Client: The target is an Lrp/AsnC family transcriptional regulator from Lactococcus, a leucine-responsive regulatory protein.

Target sequence: MNLDNIDIKILNILQRNSREPLKSIAQQCFISAPSASSRIQKLEKEIIKNYRLVINYEKLGYQIKAFINVSLKSDNKNEFINLVRRIPNVLEVDNITGNYDFILKVLFKDVHELETFLIKLKRFGQTNTNIVFTTQVENRGMIHDETHFEN

Starting 94-residue minibinder: MSEEEIAREIKRELRSLIRSLRRLQKSVERKERAKVPVTQSEKNALNQIFQQLVDVRQRFIEHIRDDDKKKEIEKIMEAVYRLIDEVHRKIKAQ

What is the site like?

Consultant: It spans a target helix, from Val111 to Arg123, and the neighboring stretch from Thr127 to Phe133, with the target's Glu58, Gln63 and Ile64 nearby. The binder meets it with helices 2 and 3, and any residue numbered above 100 is the target's. Every structure and effect here comes from prediction, with no binding measured.

Client: The first step combines I61A, I84G, I91T and K92E. What happens?

Consultant: That is a large predicted loss, and the variant cannot be placed reliably. In the parent, the best design so far, binder Ile84 rests on Val111, Ile91 on Phe133, and Lys92 pairs with the target's Glu58. Trimming hydrophobic side chains, putting glycine in helix 3 and reversing that charge could all contribute.

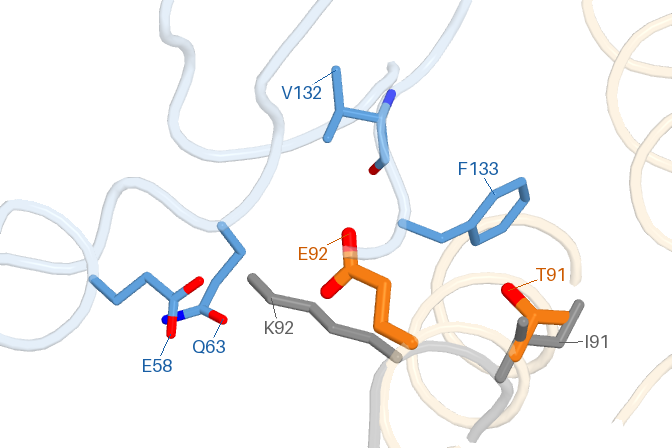
K92E and I91T overlaid on the parent's pose near target Glu58, Gln63 and Phe133, with old side chains gray, new ones orange and target residues blue. Dashes in these pictures mark polar contacts in a single prediction; the text counts only contacts that most of the models share.

Client: What about F50K, Q51S, D85Y and H88F?

Consultant: Predicted binding is much weaker, again without a dependable pose. Binder Phe50, on helix 2, normally sits among Val111, Leu114, Leu118 and Ile131, where a charge would probably be costly. The changes at Asp85 and His88 also remove hydrogen bonds to the target backbone, so the cause stays open.

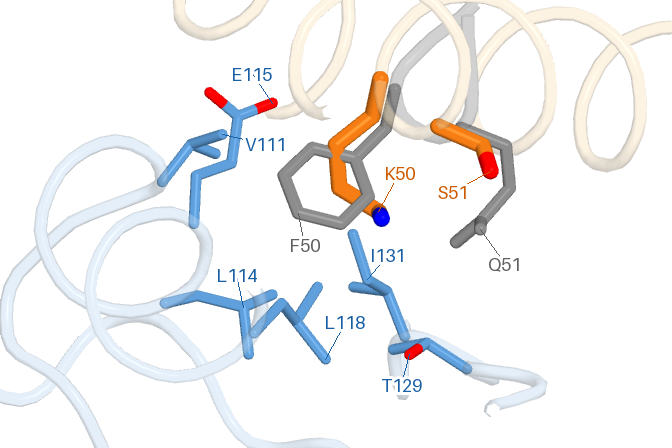
F50K and Q51S beside target Leu114, Leu118, Thr129 and Ile131.

Client: And Q58Y alone?

Consultant: It is predicted to be harmless, with no clear gain. Binder Gln58, on helix 2, only grazes Ile119 and Lys122. Tyrosine lies against Lys122, but that apparently adds little, and the parent stays.

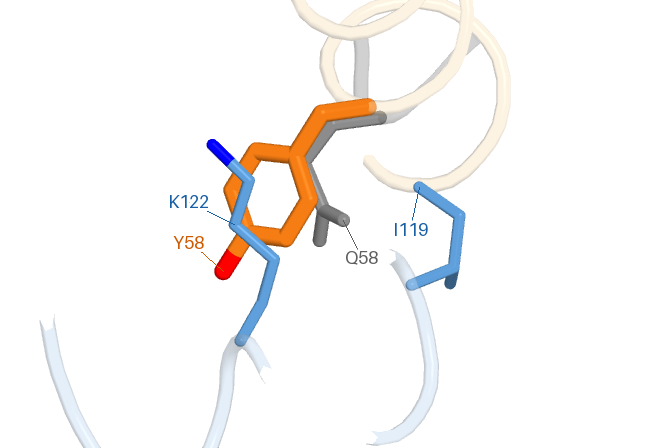
Q58Y near target Ile119 and Lys122.

Client: How do N47T, F50Y, V54S and I91Y fare?

Consultant: They are expected to reduce affinity sharply, and no trustworthy complex emerges. Binder Asn47 had hydrogen-bonded to the backbone of Thr129 and Ile131, which shorter threonine may not reach. Hydroxyls at positions 50 and 54 may also suit the greasy surface around Leu118 poorly, though no mutation is isolated.

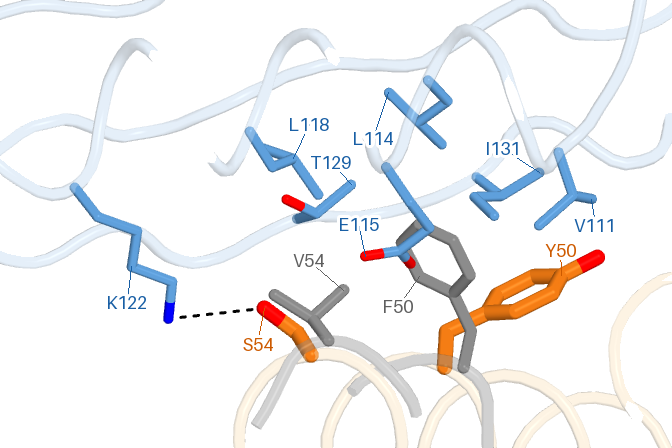
F50Y and V54S near target Leu114, Glu115, Leu118 and Ile131.

Client: Next are F50M, R57E, I61V and D85A.

Consultant: The set is predicted to be very harmful. Binder Met50 keeps Val111 and Ile131 but loses the ring's contacts with Leu114, Glu115 and Leu118. On the same helix, Arg57's salt bridge to Glu115 gives way to two negative charges close together, while Val61 and helix 3's Ala85 have no lasting contact. The damage may well be shared.

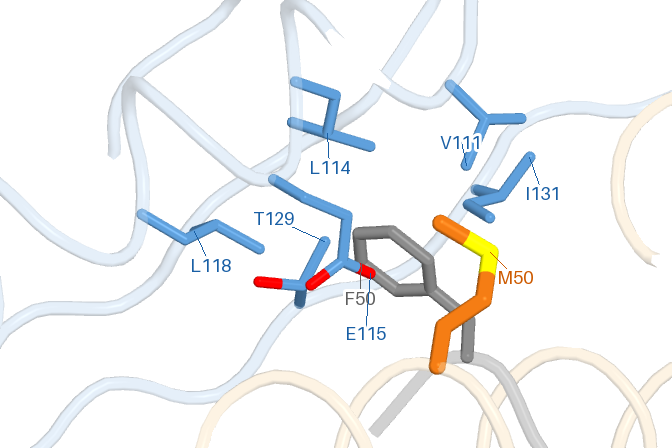
F50M among target Val111, Leu114, Leu118 and Ile131.

Client: What does D85T do by itself?

Consultant: Predicted binding is weaker. Binder Asp85 sits near the like-charged Asp110, yet it touches that residue and hydrogen-bonds to the Val111 backbone. Threonine merely brushes Val111, and binder Lys92 loses its bond to the backbone of target Gln63. Those contacts seem to outweigh any relief from repulsion.

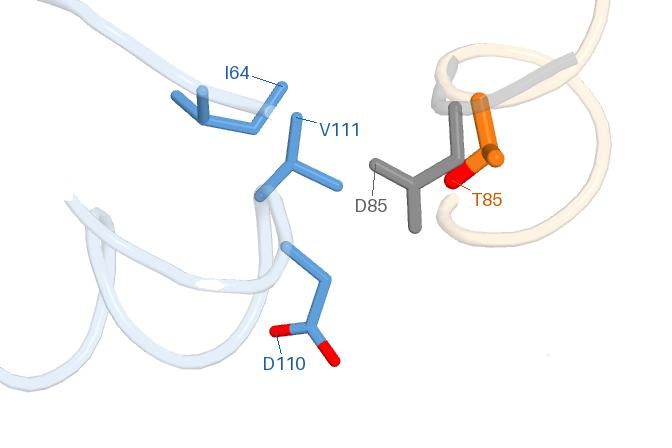
D85T beside target Ile64, Asp110 and Val111.

Client: And L46F?

Consultant: This mutation is expected to enhance affinity, and it enters the parent. Binder Leu46, on helix 2, touches Phe133, whereas phenylalanine reaches Ile131 too, plausibly covering the hydrophobic strand better. Elsewhere, binder Arg57 trades its Glu115 salt bridge for a bond to the His112 backbone, and Asn47 loses its bond to Ile131.

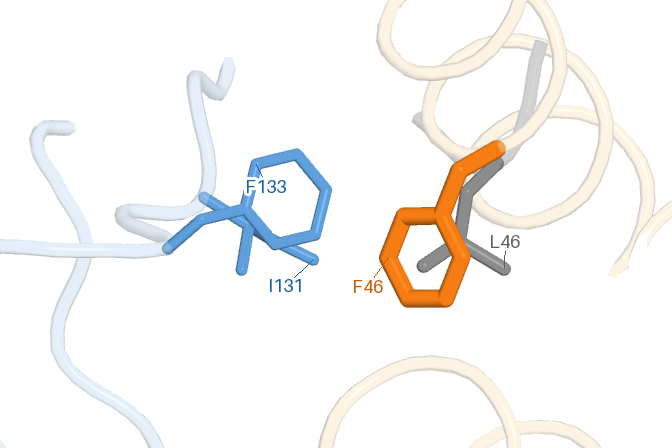
L46F beside target Ile131 and Phe133.

Client: What follows from I18L, F46L, R57K and I61E?

Consultant: A large predicted loss. Returning binder position 46 to leucine gives up Ile131. Lys57 pairs with Glu115 but lacks arginine's hydrogen bonds to His112 and Thr116, and Glu61 largely leaves the nonpolar Ile119. Position 18, on helix 1, is outside the interface. Undoing L46F probably accounts for some of the drop.

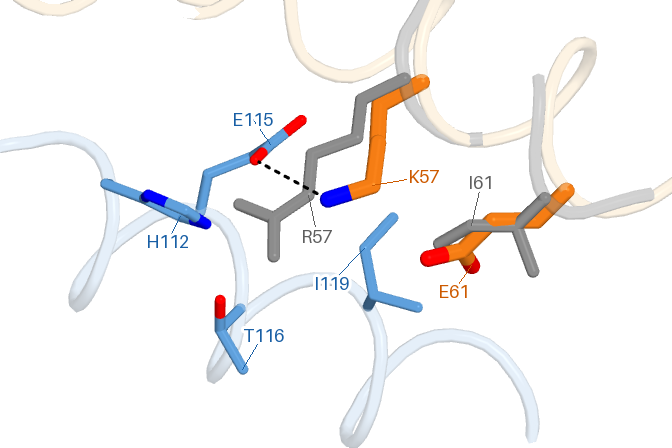
R57K and I61E near target His112, Glu115, Thr116 and Ile119.

Client: How about I84V?

Consultant: It is predicted to be harmful. Binder residue 84 still meets Val111, though valine is a carbon shorter and may fit less snugly. Binder Leu53 loses Glu115, and Arg57 shifts from His112 back to Glu115. The contacts alone don't settle the cause.

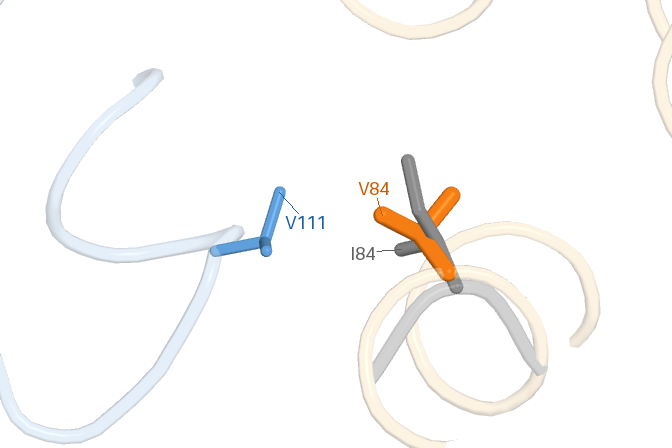
I84V beside target Val111.

Client: Now F50H, Q58S, E62W and I84L.

Consultant: Predicted binding is far weaker. Binder His50 hydrogen-bonds to Glu115 but gives up Val111, Leu114 and Leu118, likely a poor trade in a hydrophobic pocket. Leu84 still touches Val111, while Ser58 and Trp62 stay clear of the target. Position 50 is a suspect, but it does not change alone.

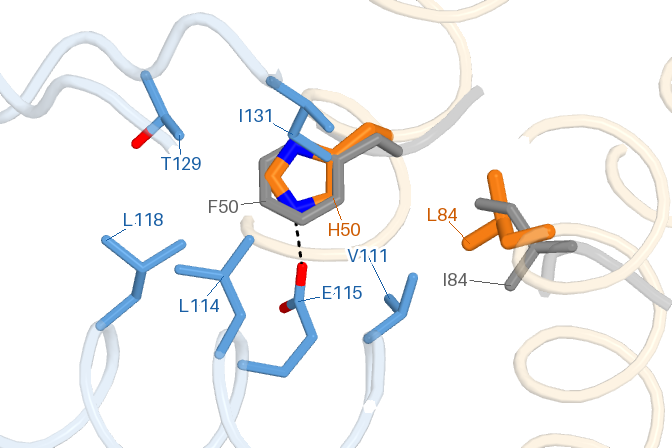
F50H and I84L near target Val111, Leu114, Glu115 and Leu118.

Client: What about K43L, Q58R, Y81F and D85Y?

Consultant: Together they are expected to reduce affinity greatly. On helix 3, binder Phe81 keeps tyrosine's neighbors but cannot hydrogen-bond to Glu115, and Tyr85 loses the bond to the Val111 backbone. Leu43 still meets Phe133, and Arg58 lies against the positive Lys122. The position 85 loss echoes D85T, though it may not explain everything.

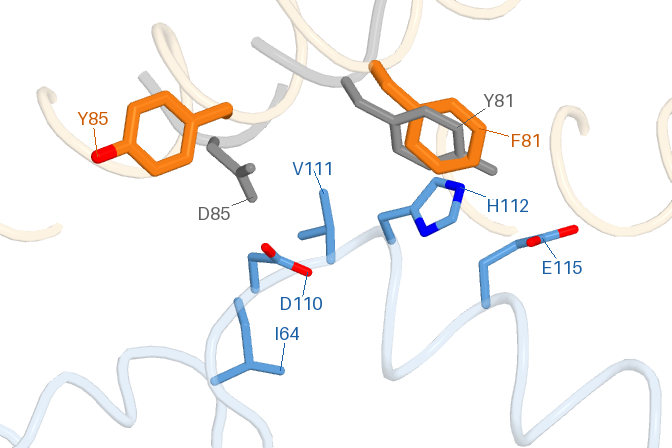
Y81F and D85Y near target Asp110, Val111, His112 and Glu115.

Client: And L53A, Q58Y, K71R and Y81M?

Consultant: That is a predicted gain, and all four pass into the parent. Binder Met81 keeps contact with Val111, His112 and Glu115, so tyrosine's hydrogen bond looks dispensable here. Ala53 mostly withdraws from Glu115, Tyr58 covers Ile119 and Lys122, and Arg71 is away from the target. Binder Asn47 regains its Ile131 bond and Gln51 bonds to the Thr129 backbone, although Phe46 loses Ile131 and Phe50 loses Val111 and Thr129. No single mutation earns the credit, and Q58Y alone was neutral earlier.

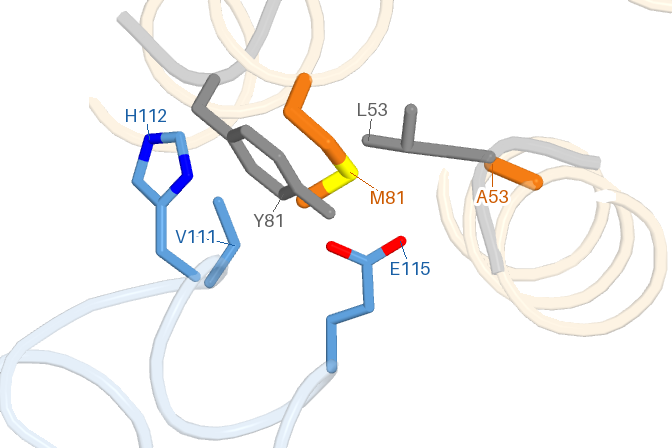
Y81M and L53A near target Val111, His112 and Glu115.

Client: What does I61L do?

Consultant: It leaves predicted binding about the same. Binder Ile61 leans on Ile119, whereas leucine only skims it, suggesting that this outer contact on helix 2 has some slack. The parent keeps isoleucine.

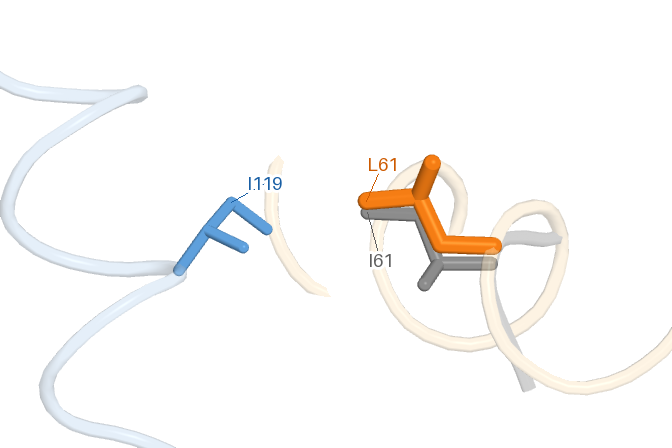
I61L beside target Ile119.

Client: And V54N?

Consultant: Affinity is expected to fall. Binder Val54 nestles against Glu115 and Leu118. Asparagine keeps Leu118 and adds hydrogen bonds to Lys122 and the Glu115 backbone, but these may not repay the cost of taking an amide out of water.

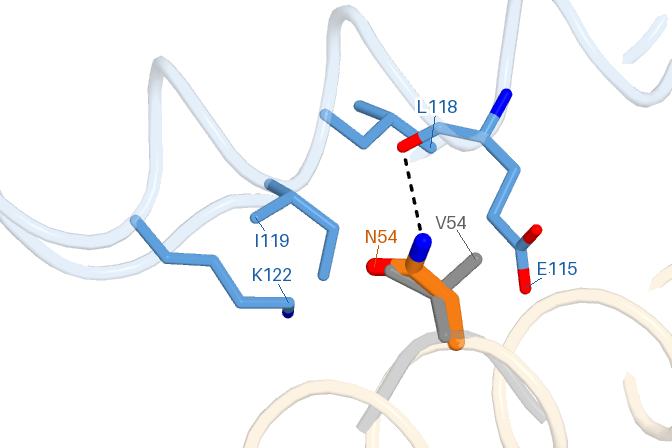
V54N near target Glu115, Leu118 and Lys122.

Client: What about N47M?

Consultant: It brings a predicted loss. Binder Met47 touches Thr129 and Ile131, but cannot replace asparagine's hydrogen bonds to their backbone, and Gln51 lets go of Thr129 too. This strand edge seems to prefer a polar partner.

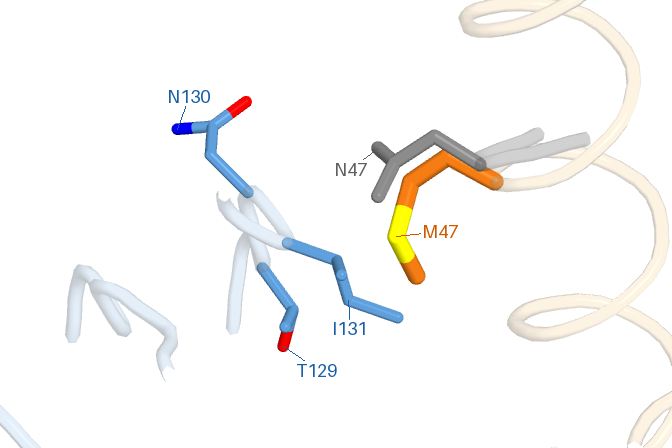
N47M along target Thr129, Asn130 and Ile131.

Client: Which design comes out best?

Consultant: The one carrying L46F, L53A, Q58Y, K71R and Y81M. Its predicted binding is much stronger than the starting design's, and its modelled interface is confident.

Final sequence: MSEEEIAREIKRELRSLIRSLRRLQKSVERKERAKVPVTQSEKNAFNQIFQQAVDVRYRFIEHIRDDDKKREIEKIMEAVMRLIDEVHRKIKAQ

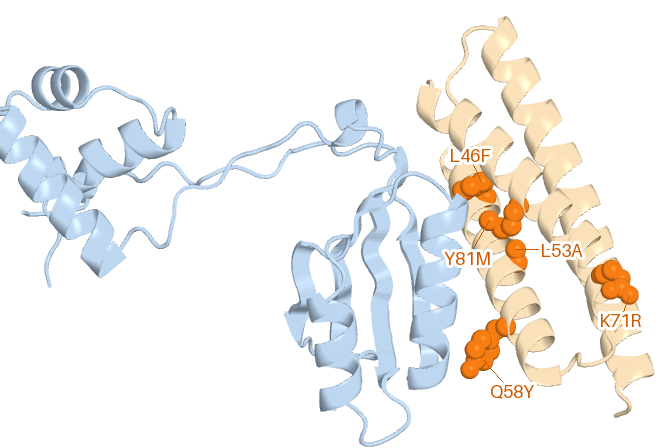
The final complex, with the target pale blue, the binder pale orange and side chains that differ from the start as orange spheres.

Client: So what does this target want from a binder?

Consultant: The predictions favor a hydrophobic center with well-placed polar groups around it. On binder helix 2, that means an aromatic Phe46 against Phe133, a nonpolar Val54 against Leu118, and Asn47 bonding to the strand backbone. Phe50 appears to anchor the center, though it is only ever replaced alongside other mutations. On helix 3, the predictions prefer isoleucine to valine at 84 and aspartate to threonine at 85, both beside Val111.

Binder Arg57 and Lys92 complement the target's Glu115 and Glu58, and Asp55 pairs with Lys122, but none is tested alone. Position 58 accepts tyrosine, 61 accepts leucine, and Ala53 and Met81 work in combination. The predictions argue against polar residues in the hydrophobic center, against removing hydrogen bonds to the target backbone and, more tentatively, against acids facing the target's glutamates.